The target is adenosylmethionine decarboxylase from Flavobacteriales.

Target sequence: MLQQGTILGLHILQTLTSSKIQKLTDYESCHLFLDSLLLANKLEKVGESHFIFENKSFTTAICLKESHICIHTWPEINRVTMDVYLCNYSGNNNQKVHDISKEIAFFFEAEIVSSNEIYR

Starting nanobody, numbered sequentially along the chain rather than by an antibody scheme: EVQLVESGGGLVQPGGSLTLSCAASGSTFSSLTMAWYRQAPGKKRELVAGITTTGAKLYMDSVKGRFTISRDNAKNSVYLQMNSLRAEDTAVYYCAARHARSSSSFDYWGQGTLVTVSS

Modelled complex:
């Protein structure tokens, strides 16, 4: 039962740095990794969109049932910006948000430059 | 439209090996991302391995070191070499494909080939 003032979930926003330019410019591999990651975490994809720029950087947004994952790569400055938000309607997903954020950083072979956690 | 036909399933003892094949037709194979999924009775389907148009490979943790995915663009085929098979690998194995530029989940699926690992 939802009430006014209910905290619905954890939203993690991260800036990553990675020198692995091949990872930052290969949307297809990232897409395949994300498919695997969502399935392993029992997350249902309800839609997605992406764009690949001329320098092969990419942006992608994955709509999950009442949540999302967004990733944008910046190979020209060795950066990835990303966010993961999972709602807690059917159970506590906060650990999944942490796990998914970690796995994305691992995929890009990245270090975390900044990380912000918002309960909303 | 892409059509996918799997073959190579069968009964095998634990520790044994099998090679699954998937033949694709109806579209330019070299532009497809290919994957193998499996579904055991009463379980949800899971991704086993995937391979990109440039040959990059992804494996589920439980099969790393035992399974190898490969593709042969000249034969419009993708393969799954399965070694050191275990009872928990018993499942129907499905070949799946999507266009590499697609924003969607895998759109094309084979009918599946059964792998049974039993002594």

All structures and binding effects described here are predicted by computation, not measured at the bench.

The first variant, G50N+T53E+S102F+S103T, is strongly disfavored by the calculation relative to the starting design, which remains the baseline. In that design, T53 in CDR2 hydrogen-bonds to target E28 through both backbone and side chain, while S103 in CDR3 rests against target E48 and hydrogen-bonds to target H50. Binder G50 and S102 only graze the surface. The variant has no reliable modelled pose, so its contacts are unknown. A glutamate beside target E28 plausibly trades a hydrogen bond for repulsion, but any of the four swaps could contribute.

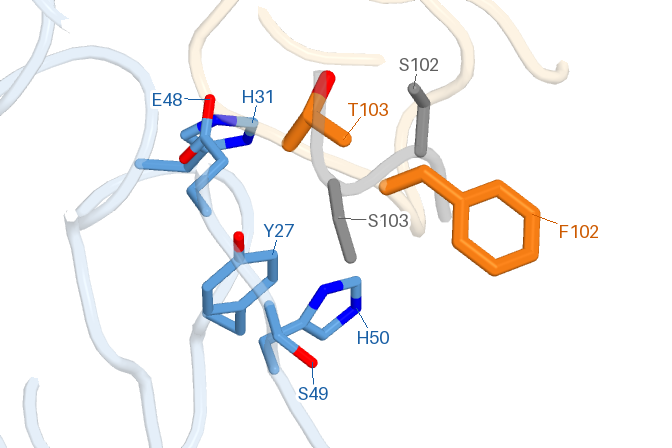
S103T and S102F, overlaid on the baseline pose near target Y27, H31, E48 and H50, with old side chains gray, new ones orange and target residues blue. Only one of the repeated predictions is pictured each time, with dashes for its possible hydrogen bonds; the text goes by what most predictions agree on, which may be fewer bonds.

G50A+A100D is also heavily disfavored. In the baseline, G50 in CDR2 brushes target L32 and A100 in CDR3 lies against target E28. With the swaps, the model cannot settle on a placement. Again an acid is introduced next to target E28, so repulsion is a reasonable guess, though the added methyl at binder position 50 may matter too.

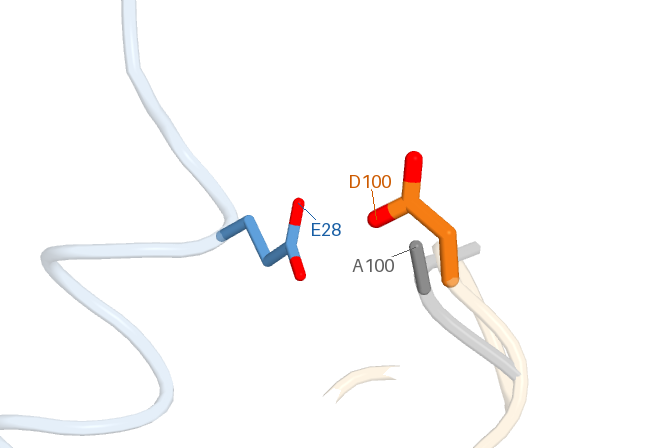
A100D, superimposed on the baseline pose beside target E28.

With L58F+A100L+S103D+F106W, the calculation comes down firmly against the variant. Binder L58 in CDR2 sits against target L32 and F33, and F106 in CDR3 also leans on target L32. Larger rings could crowd this hydrophobic patch, and an aspartate at binder position 103 would be close to target E48. No trustworthy complex emerges to distinguish these possibilities from an effect of A100L.

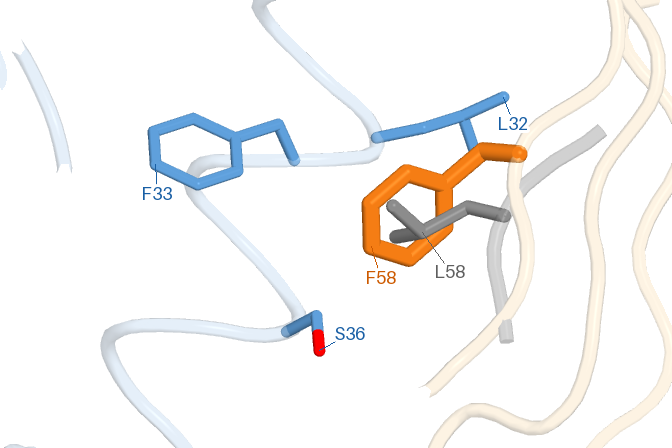
L58F with target L32, F33 and S36.

S103H on its own is disfavored by a wide margin. The binder's serine fits against target E48 while hydrogen-bonding to target H50, both on a strand, and replacing it is enough to lose a well-defined pose. Histidine can form hydrogen bonds too, so the likely trouble is size and geometry: a ring cannot put its polar atoms where a short hydroxyl sits.

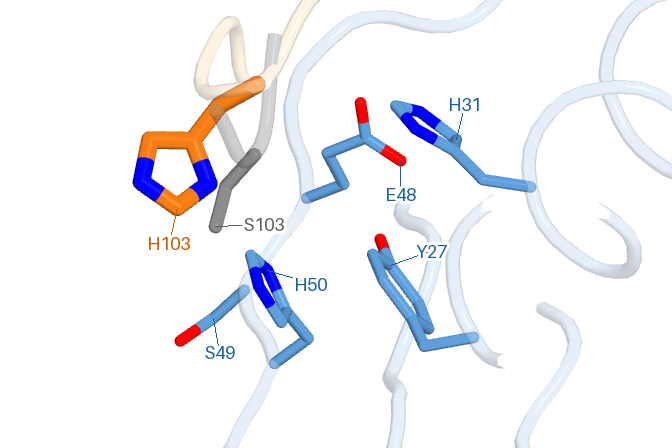
S103H among target Y27, H31, E48, S49 and H50.

T52H+S105W is strongly disfavored. T52 in CDR2 nestles against target E28 and S29 near the start of a helix, whereas S105 in CDR3 only skims target K45 and E48. Both swaps replace a small side chain with a bulky ring, and the variant's placement is uncertain. Crowding at the closely packed threonine is plausible but cannot be separated from the tryptophan's effect.

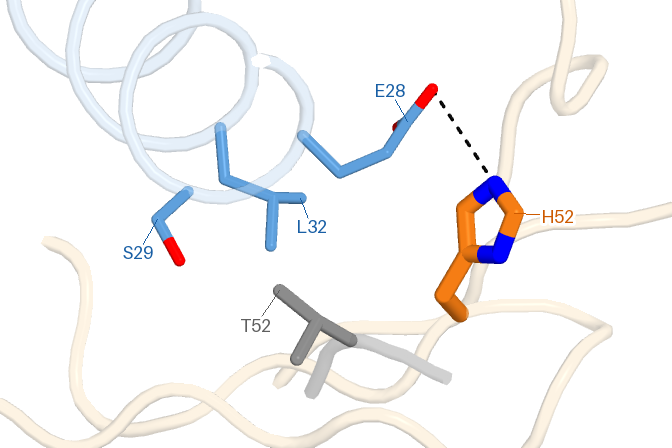
T52H next to target E28, S29 and L32.

For the CDR3 pair R98K+H99Y, the result is sharply unfavorable. Binder R98 forms a salt bridge with target D35 and both packs against and hydrogen-bonds to target H31. Binder H99 has no persistent target contact. Lysine keeps the charge but lacks arginine's flat, multiply hydrogen-bonding guanidinium group, which may be needed to engage both partners. The tyrosine could instead disturb the loop, and there is no dependable pose to check.

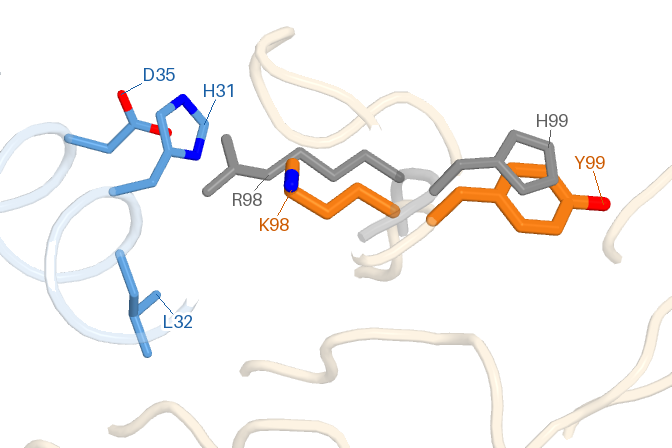
R98K and H99Y with target H31, L32 and D35.

Next comes A56N+A100H+S104K+F106L, which the calculation strongly disfavors. Binder A56 in CDR2 lightly touches target S29, and S104 in CDR3 does the same with target H31 and E48. The firmer contacts at stake are binder A100 on target E28 and binder F106 on target L32. The variant finds no convincing placement, and the old contacts do not single out a cause.

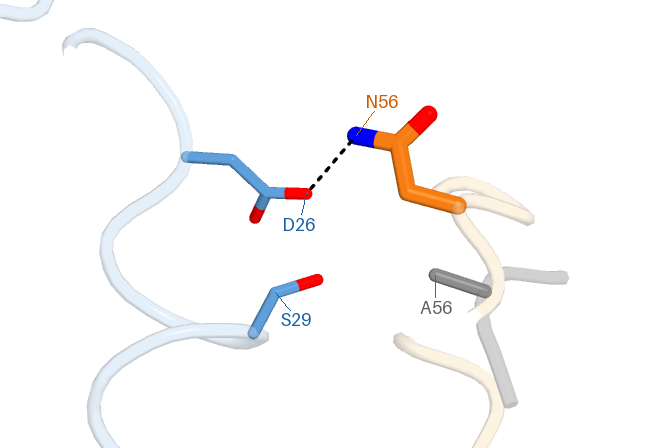
A56N near target D26 and S29.

R98D+R101T+S102L+S104K, all in CDR3, is likewise disfavored by a large margin. Binder residues 101, 102 and 104 make only glancing contacts in the baseline, but R98D reverses the charge facing target D35. Turning a salt bridge into a pair of acids is the obvious suspect, although that is an inference from four simultaneous swaps and no reliable new pose.

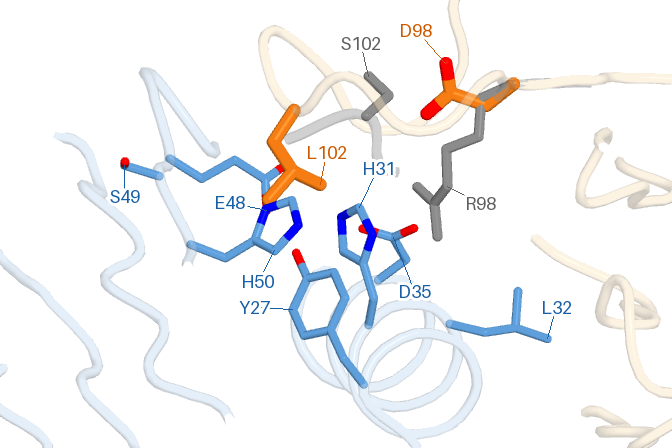
S102L and R98D, overlaid on the baseline pose with target residues including H31, D35, E48 and H50.

G50L+R98K+R101Q+S103R is heavily disfavored, leaving the starting design as the baseline. The model gives no clear arrangement for the complex. These swaps remove both the arginine that pairs with target D35 and the serine that bonds to target H50, and add bulk near target L32. An arginine at binder position 103 may fit poorly, as histidine seems to, but its share is unknown.

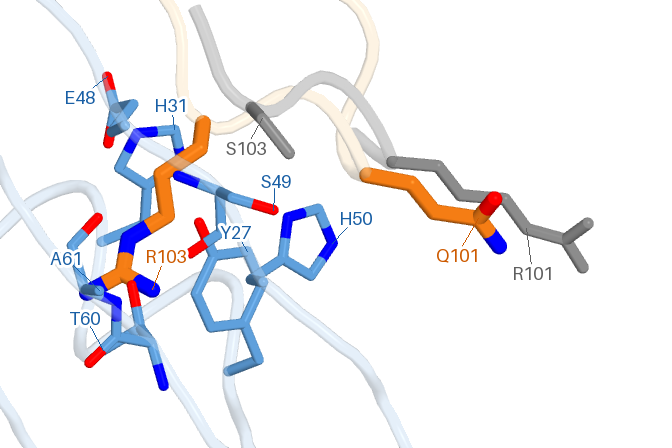
S103R and R101Q, placed on the baseline pose near target Y27, H31, E48, S49 and H50.

R101D+S104G is favored by the calculation and becomes the baseline. Where binder R101 only brushes target H50, D101 makes a backbone hydrogen bond to it. Binder G104 keeps the serine's faint contact with target H31 and E48, while framework Y37 loses its packing against target L39. Because the new bond involves backbone, the gain may reflect how CDR3 settles against the strand, perhaps helped by glycine's flexibility. Neither swap can be credited alone.

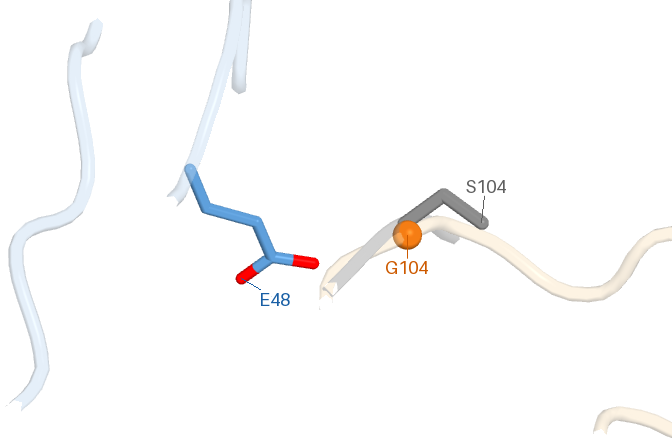
S104G beside target E48.

Built on that baseline, T52Y+D101N is strongly disfavored. It alters the threonine lying against target E28 and S29 and the aspartate newly bonded to target H50, and the pose becomes unreliable. Asparagine could in principle keep a backbone bond, which points suspicion toward another ring at binder position 52. Losing the aspartate's charge remains a possible cause.

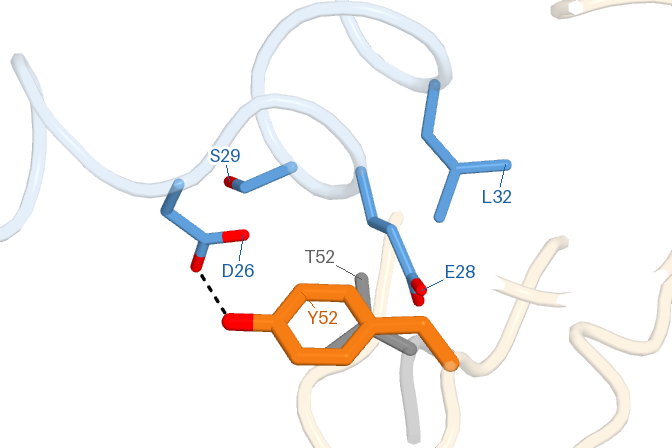
T52Y with target D26, E28, S29 and L32.

The single swap L58A is favored and is carried forward. The leucine contacts target L32 and F33, whereas alanine reaches only L32. In exchange, binder L47 in the framework gains packing against target D35, and binder T52 gains it against target L32. The smaller side chain seems to let this face of the nanobody sit closer to the helix, so giving up one hydrophobic contact can improve the predicted fit of its neighbors.

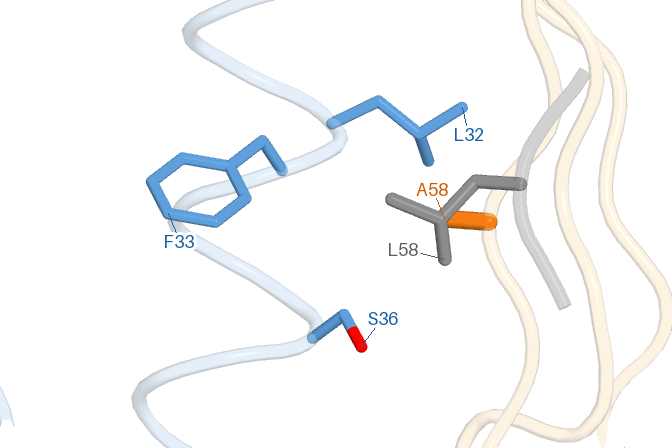
L58A alongside target L32, F33 and S36.

R98L, also made alone, is sharply disfavored. The baseline arginine hydrogen-bonds to and lies against target H31 while pairing with target D35. Leucine offers hydrophobic surface but neither charge nor side-chain hydrogen bonds, and no credible pose results. This isolates binder position 98 as important, probably because of the reach and polar end of its arginine.

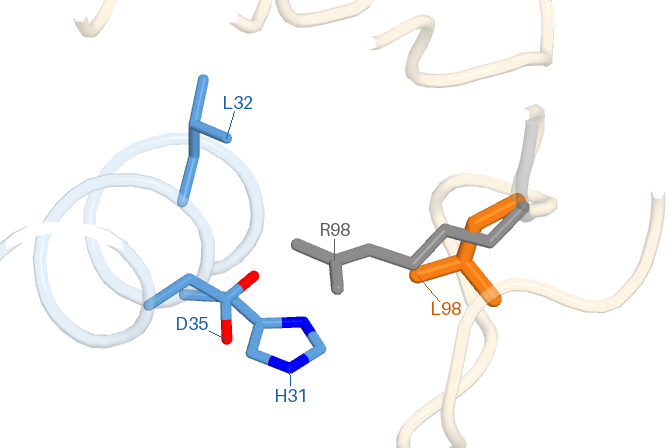
R98L, overlaid on the baseline pose by target H31, L32 and D35.

L32Y+T54K+K57T+A100K comes out favored, and all four swaps join the baseline. The contacts hardly change. The binder's own residue 32, in CDR1, still grazes target E28. In CDR2, residue 54 stays in light contact with target D26 and E28, and residue 57 with target L32. Binder K100 rests against target E28 as the alanine does. Two lysines near this acidic patch may improve charge complementarity, but no new salt bridge appears, and the contacts alone do not explain the gain.

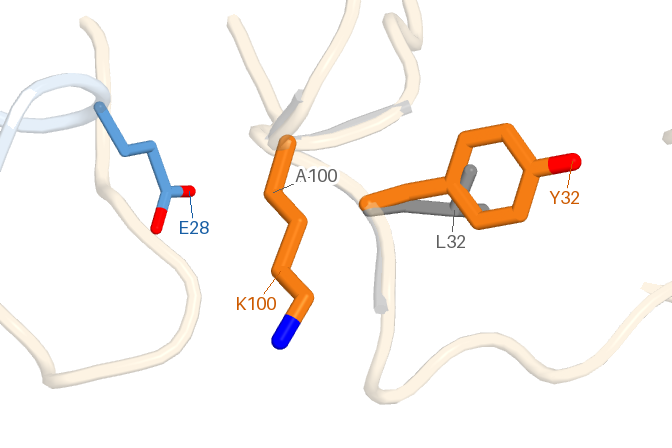
Binder swaps A100K and L32Y around target E28.

With Y59S+R98H, the variant is strongly disfavored. In the current baseline, Y59 in CDR2 makes a backbone hydrogen bond to target S36, and binder R98 packs against target H31 and bridges to D35, despite lying near the target's positive K45. Histidine is shorter and mostly neutral, so it is unlikely to keep that bridge. Removing the tyrosine ring may also hurt, and the predicted placement is too uncertain to tell.

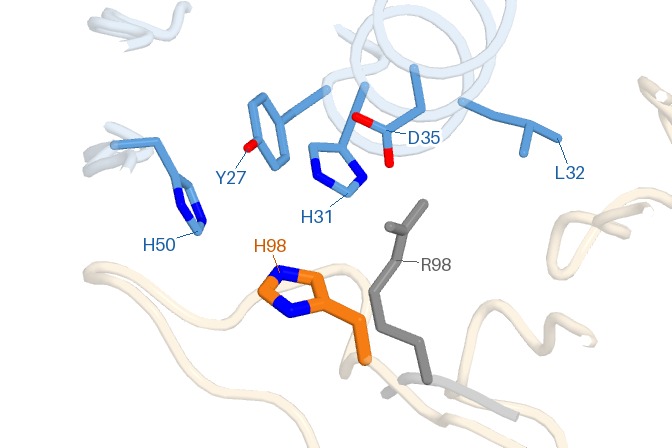
R98H among target Y27, H31, L32, D35 and H50.

I51E+S103Q+G104A+F106Y is heavily disfavored, though here the new contacts can be read. Binder residue 51 in CDR2 only brushes target L32 either way. Binder Q103 keeps the serine's packing on target H50 but not on S49, A104 loses its faint target contacts, and Y106 skims target H31 and L32 as well as D35. Hydrogen bonds appear from binder R98 and S102 to target H50, and from binder S105 to target E48. However, R98 gives up target H31 and the D35 salt bridge, and binder T33 stops packing against target E28. The new bonds apparently do not make up for those losses, although no single swap can be blamed.

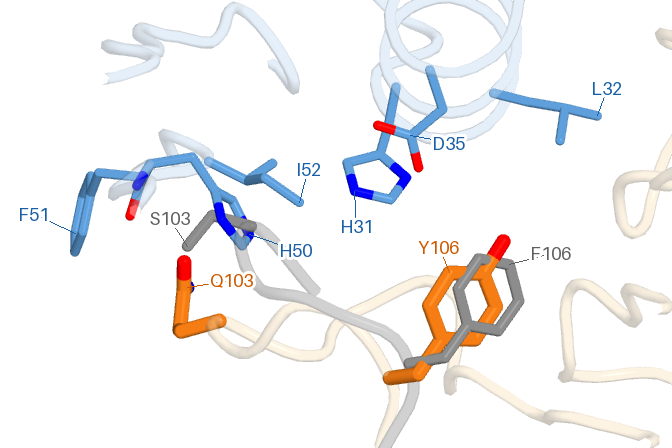
S103Q and F106Y near target H31, L32, D35 and H50, with the baseline binder overlaid on the variant's pose.

The best design overall is therefore L32Y+T54K+K57T+L58A+A100K+R101D+S104G. The calculation favors it strongly over the start and predicts its interface with confidence.

Final sequence: EVQLVESGGGLVQPGGSLTLSCAASGSTFSSYTMAWYRQAPGKKRELVAGITTKGATAYMDSVKGRFTISRDNAKNSVYLQMNSLRAEDTAVYYCAARHKDSSGSFDYWGQGTLVTVSS

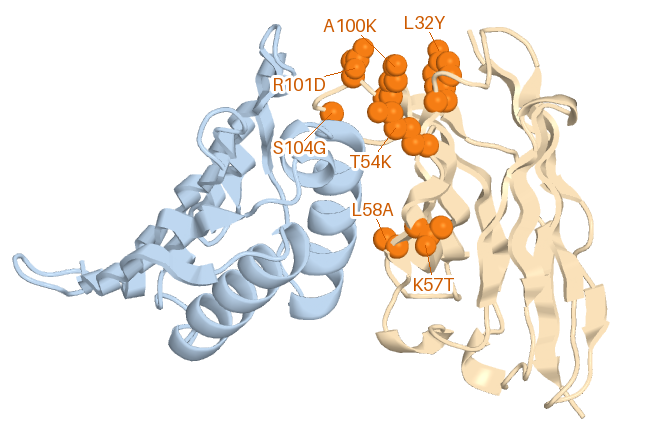
The whole final complex, with the target pale blue, the binder pale orange and side chains that differ from the start as orange spheres.

The predictions favor a binder that grips the target helix running through E28, H31, L32, D35 and S36 while laying CDR3 against the strand at S49 and H50. Small hydroxyl side chains suit target E28: binder T33 and T53 hydrogen-bond to it, and T52 packs alongside. Binder position 98 prefers arginine, to lie on target H31 and pair with D35, and position 103 prefers serine. Every variant replacing either is disfavored, including a single swap at each. At position 58, facing target L32, alanine is favored over leucine.

Around that core, the model shows backbone hydrogen bonds from binder Y59, D101 and S102 to target S36, H50 and H31, respectively. The framework contributes too, with binder K44 pairing with target E44, and binder E46 and L47 resting on the helix. Binder D101 with G104 is favored as a pair, and lysines at 54 and 100 as part of a larger set of swaps.

The predictions argue against disturbing the salt bridge from binder R98 or enlarging binder S103. On the weaker evidence of combined swaps, they also argue against acids facing target E28, rings at binder position 52, and replacing binder G50 or F106.